Student: The target is a DinB-like domain-containing protein from Armatimonadota.

Target sequence: MMSRFYDVEPLHGYPTEYGLLVAALQDGTRKWREEIGEVNDDAVIWQPVKNGHSIGGIILHMIDVEAFWIETAALGRDRDPEEVKELLSEEIDQYAFNWVVPPHKPLAYYLDLQDKVRARTLESIKSFPEPTTQVSFDQGNFIVTLRWILSHVVNHEAYHGGQAVMLKSMWEREHSKGE

Starting minibinder: RRRRFRGRFGDDDFGPFARRMLRRFERVLRRLARRLRNNDNGDDGPDDIYLLFRIRQVARYLLSEAEENVSEDDLEELEELFDKLEDRLERVLN

In silico complex, binder last:
């Protein structure tokens, strides 16, 4: 009997801690994308709960959170106003649970936008100082490390990736009933 | 001639929409500021920080669009709402 081997190899070109976290991020993205598979244009904007999540809205939210933590929080960069406009549609007030309907576009539109921001993420992390470097907010009352920031992005996408998979499963269940 | 705003925020006149959004943002910001002061956010702290920055960025976008799309009187009101919002954000974020 041959053993099955599983590993996560740190991405080359980064310090080991960052390379490992980036590899985990990329693997998480691959996993939920494979699980949702093909999603037609109507399924991508579908909100089974009024004002709730949709697959498209979740993807826009994943992109926005990634860009914020990597580019703004870690590197102090201002956001591109056109990008903010494009990502604005998914969640304006998450505490009011009021998710807007995202653009009625193919899944590829959302995945391409994620790929574009992810490419910037991979390049941006090359500029990160040591992983334990601190970023502070509220005059020092709230402190995070850069490795925590990247870990948070990994966890956040995994969390929302699971929601996207659930929405796809719910769509397929409702669709087979409507045949 | 004033350009009509169209898009994901609806087909309504942009002025009333922007005012409604800035006032909603102020309410959310007051709640987030209370959570951060009272240390009530626990593991939700990162989400609160993200939301604070998102509010700032969206508010700046709304004000920028308003400069092209609303009357001078409406713009003055929106600028007052934005200044109030920005003062609170600075106290929380800096």
């Amino acid at each position: 009997m041959m053993s099955r081997f599983y590993d996560v190899e740190p991405l080359h070109g980064y310090p080991t801690e960052y390379g490992l976290l980036v590899a985990a991020l990329q693997d998480g993205t691959r996993k939920w994308r494979e699980e949702i598979g093909e999603v037609n244009d109507d399924a991508v904007i579908w909100q089974p709960v009024k004002n709730g999540h949709s697959i498209g809205g979740i993807i826009l939210h994943m992109i926005d959170v990634e860009a914020f933590w990597i580019e703004t929080a870690a590197l102090g960069r201002d956001r591109d106003p056109e990008e903010v406009k494009e990502l604005l549609s998914e969640e304006i007030d998450q505490y009011a649970f009021n998710w807007v309907v995202p653009p009625h576009k193919p899944l590829a539109y959302y995945l391409d936008l994620q790929d574009k921001v992810r490419a910037r993420t991979l390049e941006s992390i090359k500029s990160f100082p040591e992983p334990t470097t601190q970023v502070s907010f509220d005059q020092g009352n709230f402190i995070v490390t850069l490795r925590w920031i990247l870990s948070h992005v990994v966890n956040h996408e995994a969390y929302h990736g699971g929601q996207a998979v659930m929405l796809k499963s719910m769509w397929e269940r409702e669709h087979s009933k409507g045949e | 001639r004033r350009r009509r705003f169209r898009g994901r925020f609806g087909d309504d006149d942009f002025g009333p929409f922007a005012r409604r959004m800035l006032r909603r943002f102020e309410r959310v910001l007051r709640r987030l500021a209370r959570r951060l002061r009272n240390n009530d956010n626990g593991d939700d702290g990162p989400d609160d920080i993200y939301l604070l920055f998102r509010i700032r960025q969206v508010a700046r976008y709304l004000l920028s669009e308003a400069e092209e799309n609303v009357s001078e009187d409406d713009l003055e009101e929106l600028e007052e709402l934005f200044d109030k919002l920005e003062d609170r954000l600075e106290r929380v974020l800096n």

All structures and binding effects here are model predictions, not experimental findings.

The first candidate has leucine in place of binder Arg54 and aspartate in place of Gln57. Arg54 forms a salt bridge with target Asp64 and hydrogen-bonds to the Leu87 backbone, while Gln57 rests on target Arg79 and Val84. Is this affinity-enhancing, affinity-reducing or neutral?

Tutor: Affinity-reducing, by prediction, so the starting design remains our reference. No reliable binding arrangement emerges. Losing a positive charge and adding a negative one may suit this acidic surface poorly, but the swaps cannot be separated.

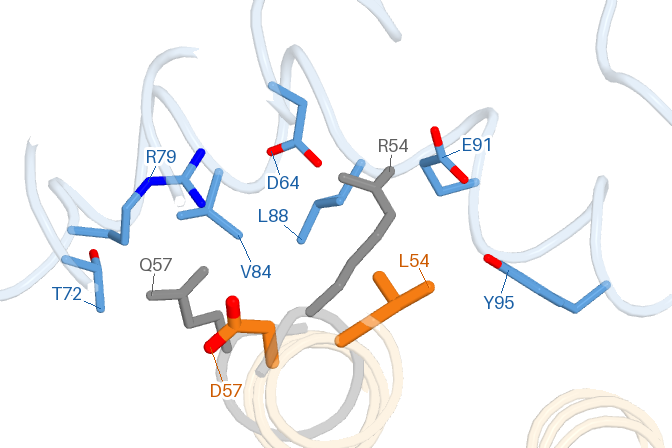
Leucine for Arg54 and aspartate for Gln57, with old side chains gray, new ones orange, and target residues including Asp64, Arg79 and Val84 blue. Each close-up shows one of several predicted models, with close polar atoms joined by dashes; the discussion ignores those that don't recur across predictions.

Student: Take valine in place of Phe9, a loop residue with no consistent contact, and glutamate in place of Arg35, which grazes target Tyr95 from the first helix. Weaker or stronger partner?

Tutor: Apparently neither, in the model, and the reference stands. The binder shifts, and neither new residue holds onto the target. Both positions seem peripheral here.

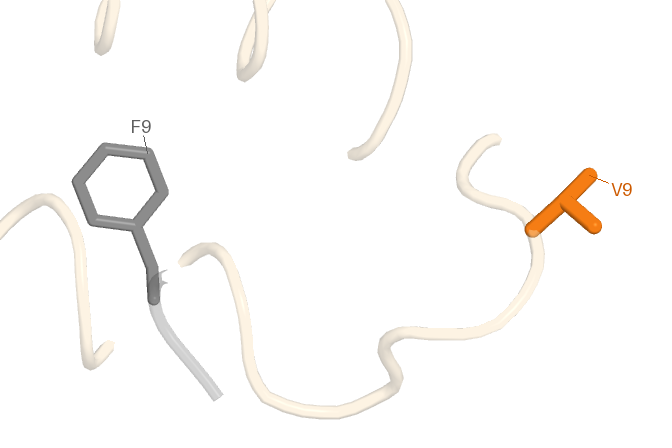
Valine for Phe9, with the old binder overlaid on the new pose and no target residue close enough to draw.

Student: In the second helix, Tyr61 lies against target Lys85, and Ser64 has no regular partner. Tell me plainly whether methionine in place of Tyr61, with tyrosine in place of Ser64, helps or harms.

Tutor: It helps predicted binding, and this becomes the reference. Met61 covers target Pro81, Val84 and Lys85, while Tyr64 reaches Pro81 and Glu82. Binder Arg8 and Arg24 also gain polar contacts. A flexible chain and a ring together probably cover this target helix more fully.

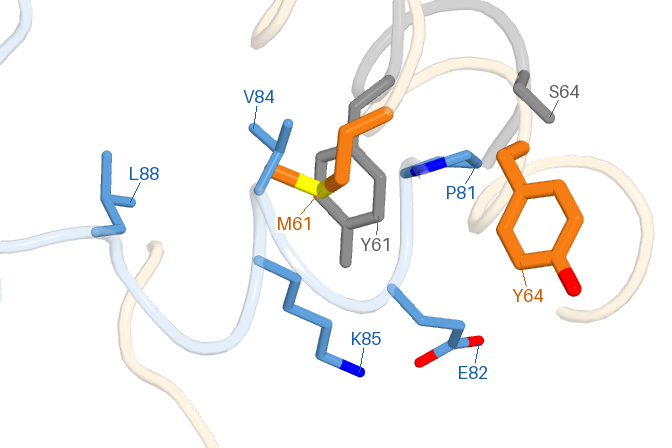
Methionine for Tyr61 and tyrosine for Ser64, near target Pro81, Glu82, Val84 and Lys85.

Student: How would tyrosine in place of Phe17 and lysine in place of Met21 affect recognition? Neither first-helix residue keeps steady contact with the target.

Tutor: Predicted recognition improves, and both swaps carry forward. Lys21 forms a salt bridge with target Glu91, though Tyr17 finds no partner and binder Arg8 loses a hydrogen bond. Complementing the acidic loop is a plausible reason, but lysine is not tested alone.

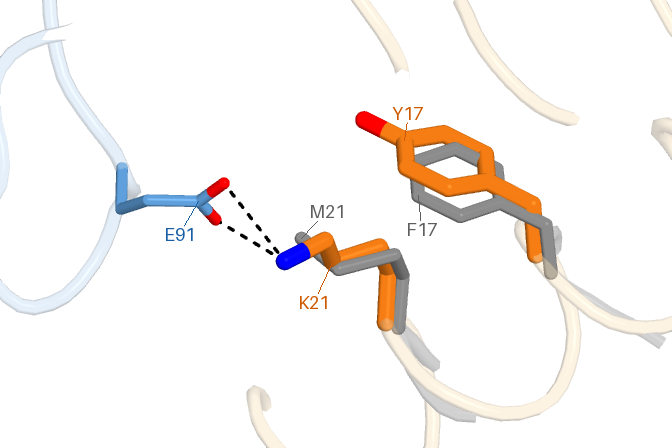
Lysine for Met21 and tyrosine for Phe17, with target Glu91.

Student: Classify tyrosine in place of Arg31, which brushes target Asp93 and Tyr95, together with valine in place of Ile55, which sits against target Ile92.

Tutor: Strongly affinity-reducing, the model says, so we keep the reference. Tyr31 packs against target Tyr95, but Val55 loses Ile92. The binder shifts, and its Val28 and Arg54 lose contacts with that same loop. Shorter hydrophobic reach or the lost positive charge could be responsible.

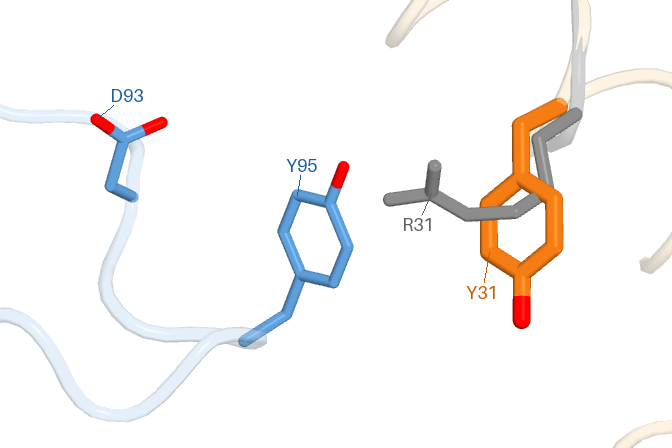
Tyrosine for Arg31, beside target Asp93 and Tyr95.

Student: Consider leucine in place of Val28, serine in place of Arg54 and aspartate in place of Arg91. Val28 touches target Asp93, Arg54 now engages target Glu90 and Ile92, and third-helix Arg91 has no stable partner. Stronger or weaker?

Tutor: Neither, it appears from the prediction, and nothing is kept. All three new residues only skim the target. Binder Arg8 and Lys21 pick up target Glu90, perhaps compensating for the missing arginine. Arg54 thus seems replaceable in some settings.

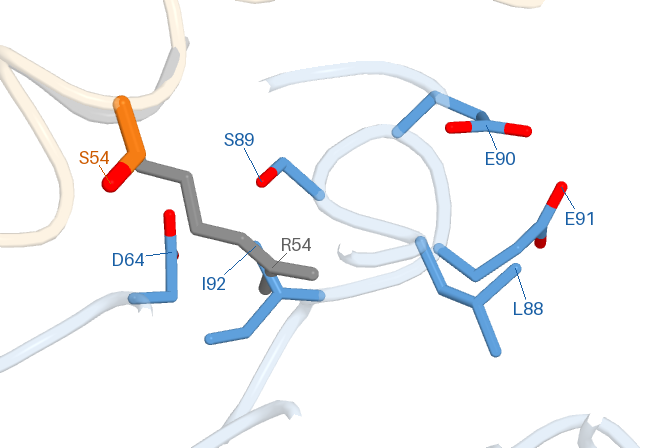
Serine for Arg54, with target Asp64, Glu90 and Ile92 among the neighbors.

Student: Does histidine in place of Tyr50, with isoleucine in place of Leu78, help or harm? Tyr50 packs against target His61, Val65 and Phe68 and hydrogen-bonds to Asp64. Leu78, in the third helix, has no lasting target contact.

Tutor: It harms predicted binding badly, and the reference stays. The model cannot place the binder with confidence. The smaller, more polar histidine may fill tyrosine's site poorly, although a β-branched isoleucine could also disturb the binder's helix.

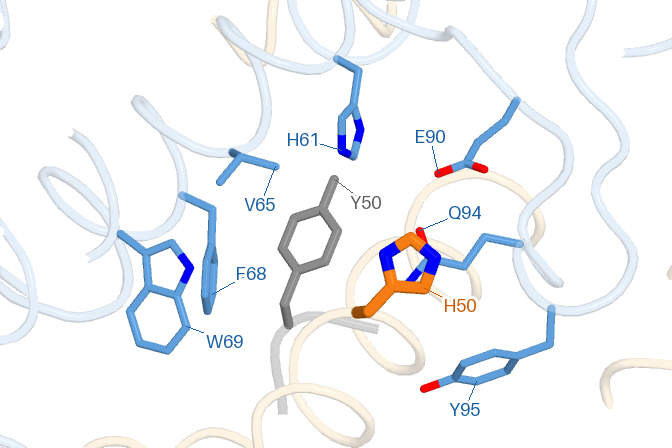
Histidine for Tyr50, overlaid on the earlier design's pose near target His61, Val65 and Phe68.

Student: What happens to recognition with aspartate in place of Phe25, histidine in place of Tyr50 and aspartate in place of Arg91? Phe25 leans on target Ile92, Tyr50 sits as before, and Arg91 remains unpartnered.

Tutor: Predicted recognition suffers greatly, with no dependable pose, so none is retained. Aspartate at 25 puts a charge where a hydrophobic ring meets the target, close to acidic residues. That could be costly, but His50 may share the blame.

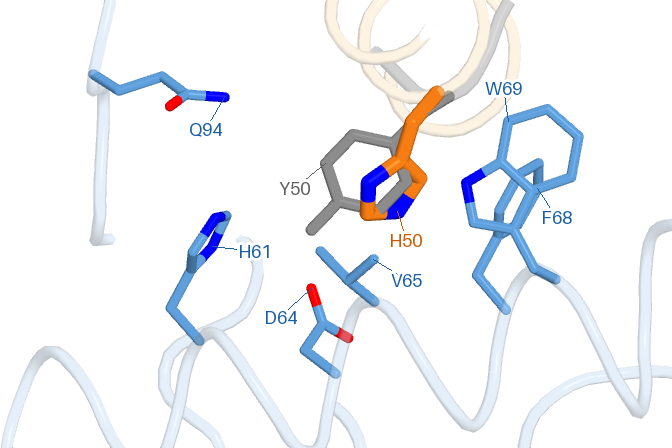
Histidine for Tyr50, among target His61, Asp64, Val65 and Phe68.

Student: How would you classify histidine in place of Phe9 plus leucine in place of Glu65? Both old residues now touch target Lys85. Glu65 forms a salt bridge with it, but also lies near target Glu82.

Tutor: Neutral in the prediction, leaving the reference unchanged. His9 loses contact, Leu65 still packs against Lys85, and binder Tyr64 gains a hydrogen bond to Glu82. Removing an attraction and a repulsion together may roughly cancel.

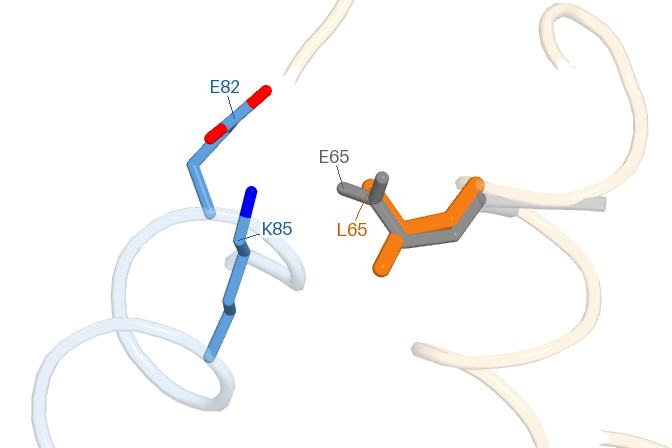
Leucine for Glu65, beside target Glu82 and Lys85.

Student: Suppose we put leucine in place of Asn41, a loop residue grazing target Phe142, and tryptophan in place of Met61, which covers target Pro81, Val84 and Lys85. Weaker or stronger?

Tutor: Weaker, the model suggests, so Asn41 and Met61 stay. Both replacements keep the same partners, while binder Glu65 loses its packing against Lys85. Tryptophan may be too bulky here, but the contacts explain little.

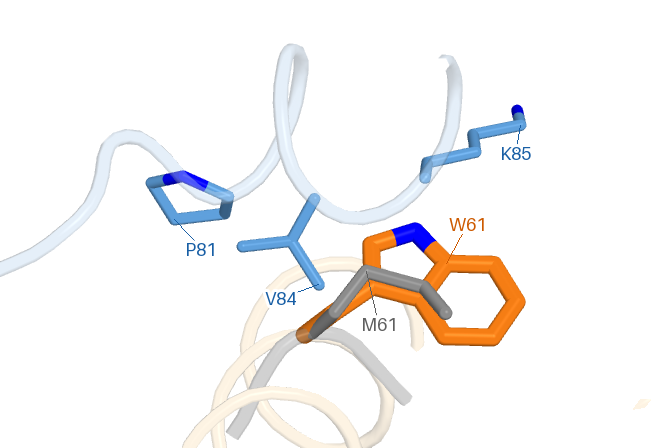
Tryptophan for Met61, against target Pro81, Val84 and Lys85.

Student: Leu36 rests on target Phe142, and Leu93 makes a backbone hydrogen bond with target Asp138. Plainly, does histidine in place of Leu36, with arginine in place of Leu93, help or harm?

Tutor: It harms, according to the model, and we pass it over. His36 keeps Phe142 and hydrogen-bonds to Asp138, but Arg93 loses the backbone bond and only brushes target Gly76 and Ser136. The leucines may help position this end of the binder.

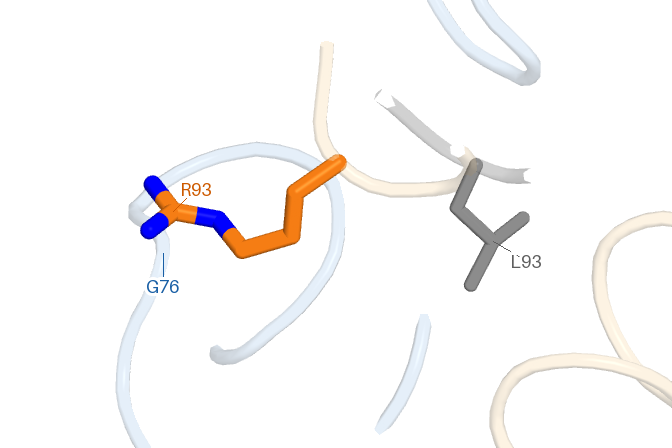
Arginine for Leu93 near target Gly76, with the old binder overlaid on the new pose.

Student: Help me understand alanine in place of Gly45, alanine in place of Gln57 and aspartate in place of Arg91. Gly45 hardly reaches target Phe142, Gln57 hydrogen-bonds to target Thr72 and Arg79, and Arg91 has no steady contact.

Tutor: Recognition improves in the model, making this the reference. Ala45 packs against target Phe142, Ala57 fits against Arg79 and Val84, and Asp91 lightly touches Gln139. Alanine favors helices, so the pair may steady the second helix while fitting snugly, though no single swap earns the credit.

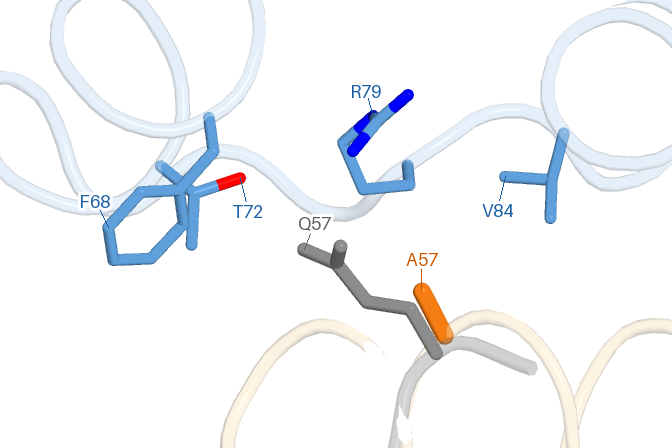
Alanine for Gln57, near target Phe68, Thr72, Arg79 and Val84.

Student: Asp48 hydrogen-bonds to target Tyr95, and Val58 touches target Leu88. How do you classify isoleucine in place of Asp48 with tyrosine in place of Val58?

Tutor: Affinity-enhancing, by prediction, and both join the reference. Ile48 packs against target Tyr95, while Tyr58 spreads across Leu88, Ser89, Glu90 and Ile92. Binder Lys21, Arg24 and Arg54 gain contacts on that loop, although Phe9 loses its own. Broader coverage and one less negative charge probably suit this region.

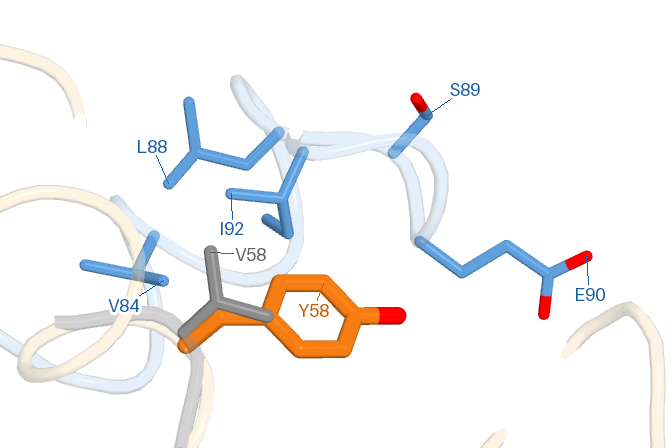
Tyrosine for Val58, alongside target Leu88, Ser89, Glu90 and Ile92.

Student: Is the partner weaker or stronger with proline in place of Asp40 and histidine in place of Tyr50? Asp40 is an unengaged loop residue, while Tyr50 contacts target His61, Asp64, Val65 and Phe68.

Tutor: Apparently neither, as modelled, so the reference holds. Pro40 finds no partner. His50 loses target His61 but keeps Val65, Phe68 and the hydrogen bond to Asp64. Histidine can therefore serve here, perhaps because the surrounding interface now offers more support.

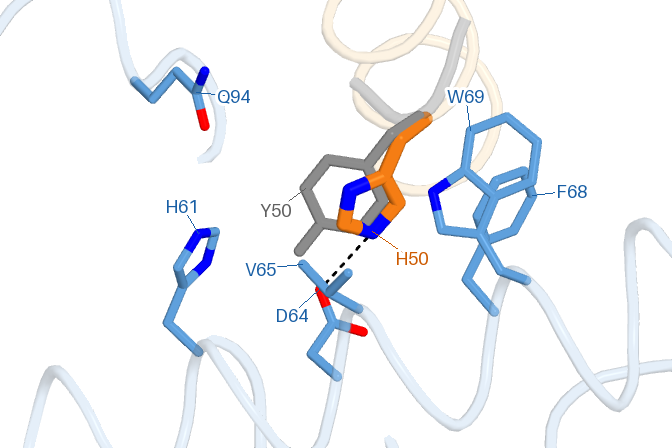
Histidine for Tyr50, with target His61, Asp64, Val65 and Phe68.

Student: Pair histidine in place of Tyr50, from that same site, with valine in place of Tyr58, which spans target Leu88, Ser89, Glu90 and Ile92. Help or harm?

Tutor: Harm is predicted, and both tyrosines stay. His50 makes the same contacts as in the previous candidate, but Val58 reaches only Leu88 and Ile92, and binder Lys21 loses packing against Glu90. The comparison points to Tyr58 being valuable, although Pro40 is also absent.

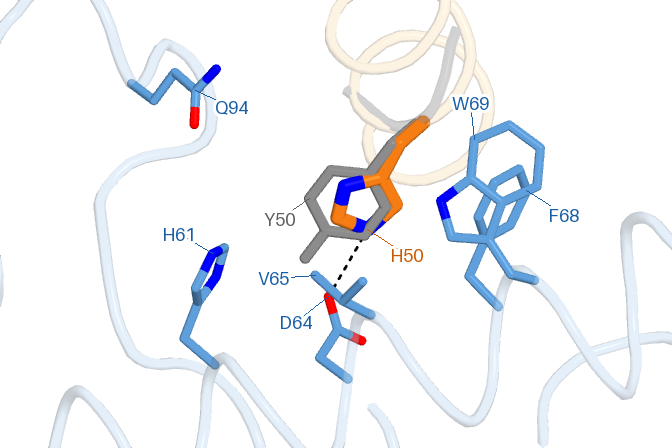
Histidine for Tyr50, surrounded by target residues including Asp64, Val65, Phe68 and Trp69.

Student: I wonder about recognition with histidine in place of Arg3 and aspartate in place of Pro46. Arg3 grazes target Glu82, while Pro46, early in the second helix, nestles among target Trp69, Phe142 and Trp148.

Tutor: It suffers severely in the prediction, and the reference is unchanged. No convincing complex forms. Burying a charged aspartate among aromatic rings is the likelier cause, given how lightly Arg3 touches.

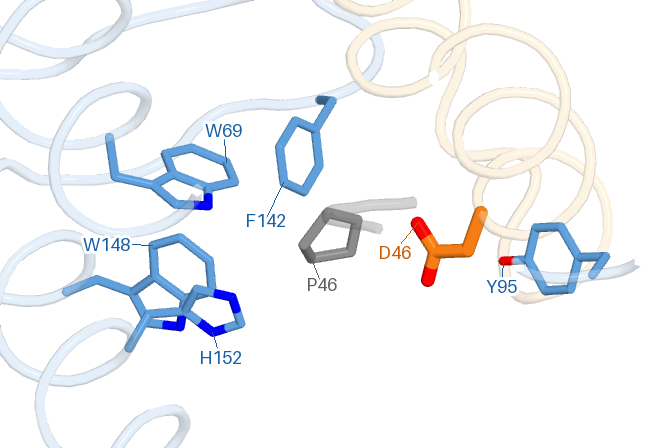
Aspartate for Pro46, overlaid on the earlier design's pose among target Trp69, Phe142 and Trp148.

Student: Classify methionine in place of Pro46, in that aromatic pocket, with isoleucine in place of Ala57, which lies against target Arg79.

Tutor: Markedly affinity-reducing, the model indicates, and neither is kept. Again there is no trustworthy pose. Hydrophobicity alone seems insufficient: the pocket may need proline's compact ring, or isoleucine may crowd position 57.

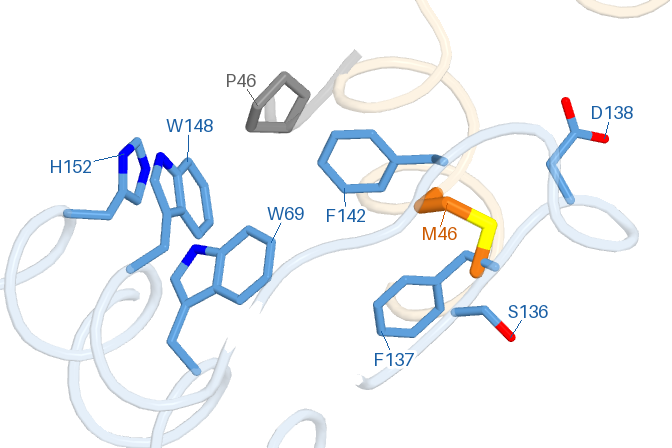
Methionine for Pro46, overlaid on the earlier design's pose near target Trp69, Phe142 and Trp148.

Student: Which design comes out best overall?

Tutor: The reference that gains Ile48 and Tyr58, which also carries Tyr17, Lys21, Ala45, Ala57, Met61, Tyr64 and Asp91. Its predicted binding is far better than the starting design's, with a confidently modelled interface.

Final sequence: RRRRFRGRFGDDDFGPYARRKLRRFERVLRRLARRLRNNDNGDDAPDIIYLLFRIRAYARMLLYEAEENVSEDDLEELEELFDKLEDRLEDVLN

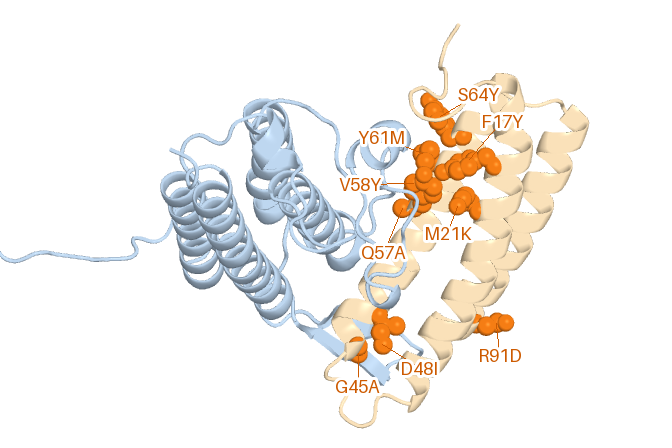
The final complex, with target pale blue, binder pale orange, and side chains changed from the start as orange spheres.

Student: What does this target want from a binder?

Tutor: The predictions favor a largely nonpolar second helix, though the swaps come in groups, so individual preferences are inferences. Compact Ala45 and Pro46 suit the target's aromatic pocket around Phe142, with binder Ile49 and Phe53 packing nearby. Position 50 favors a ring that hydrogen-bonds to target Asp64, tyrosine more dependably than histidine. Small Ala57, flexible Met61 and aromatic Tyr64 cover the target's stretch from Arg79 to Lys85.

Along the target's loop from Leu88 to Tyr95, the predictions favor broad packing from binder Tyr58, hydrophobic Phe25, Ile48 and Ile55, and positive charges at 21, 24, 31 and 54 facing the target's acidic residues. They argue against aspartate at 25 or 46, extra bulk at 46 or 57, tryptophan at 61, and shorter side chains at 55 or 58.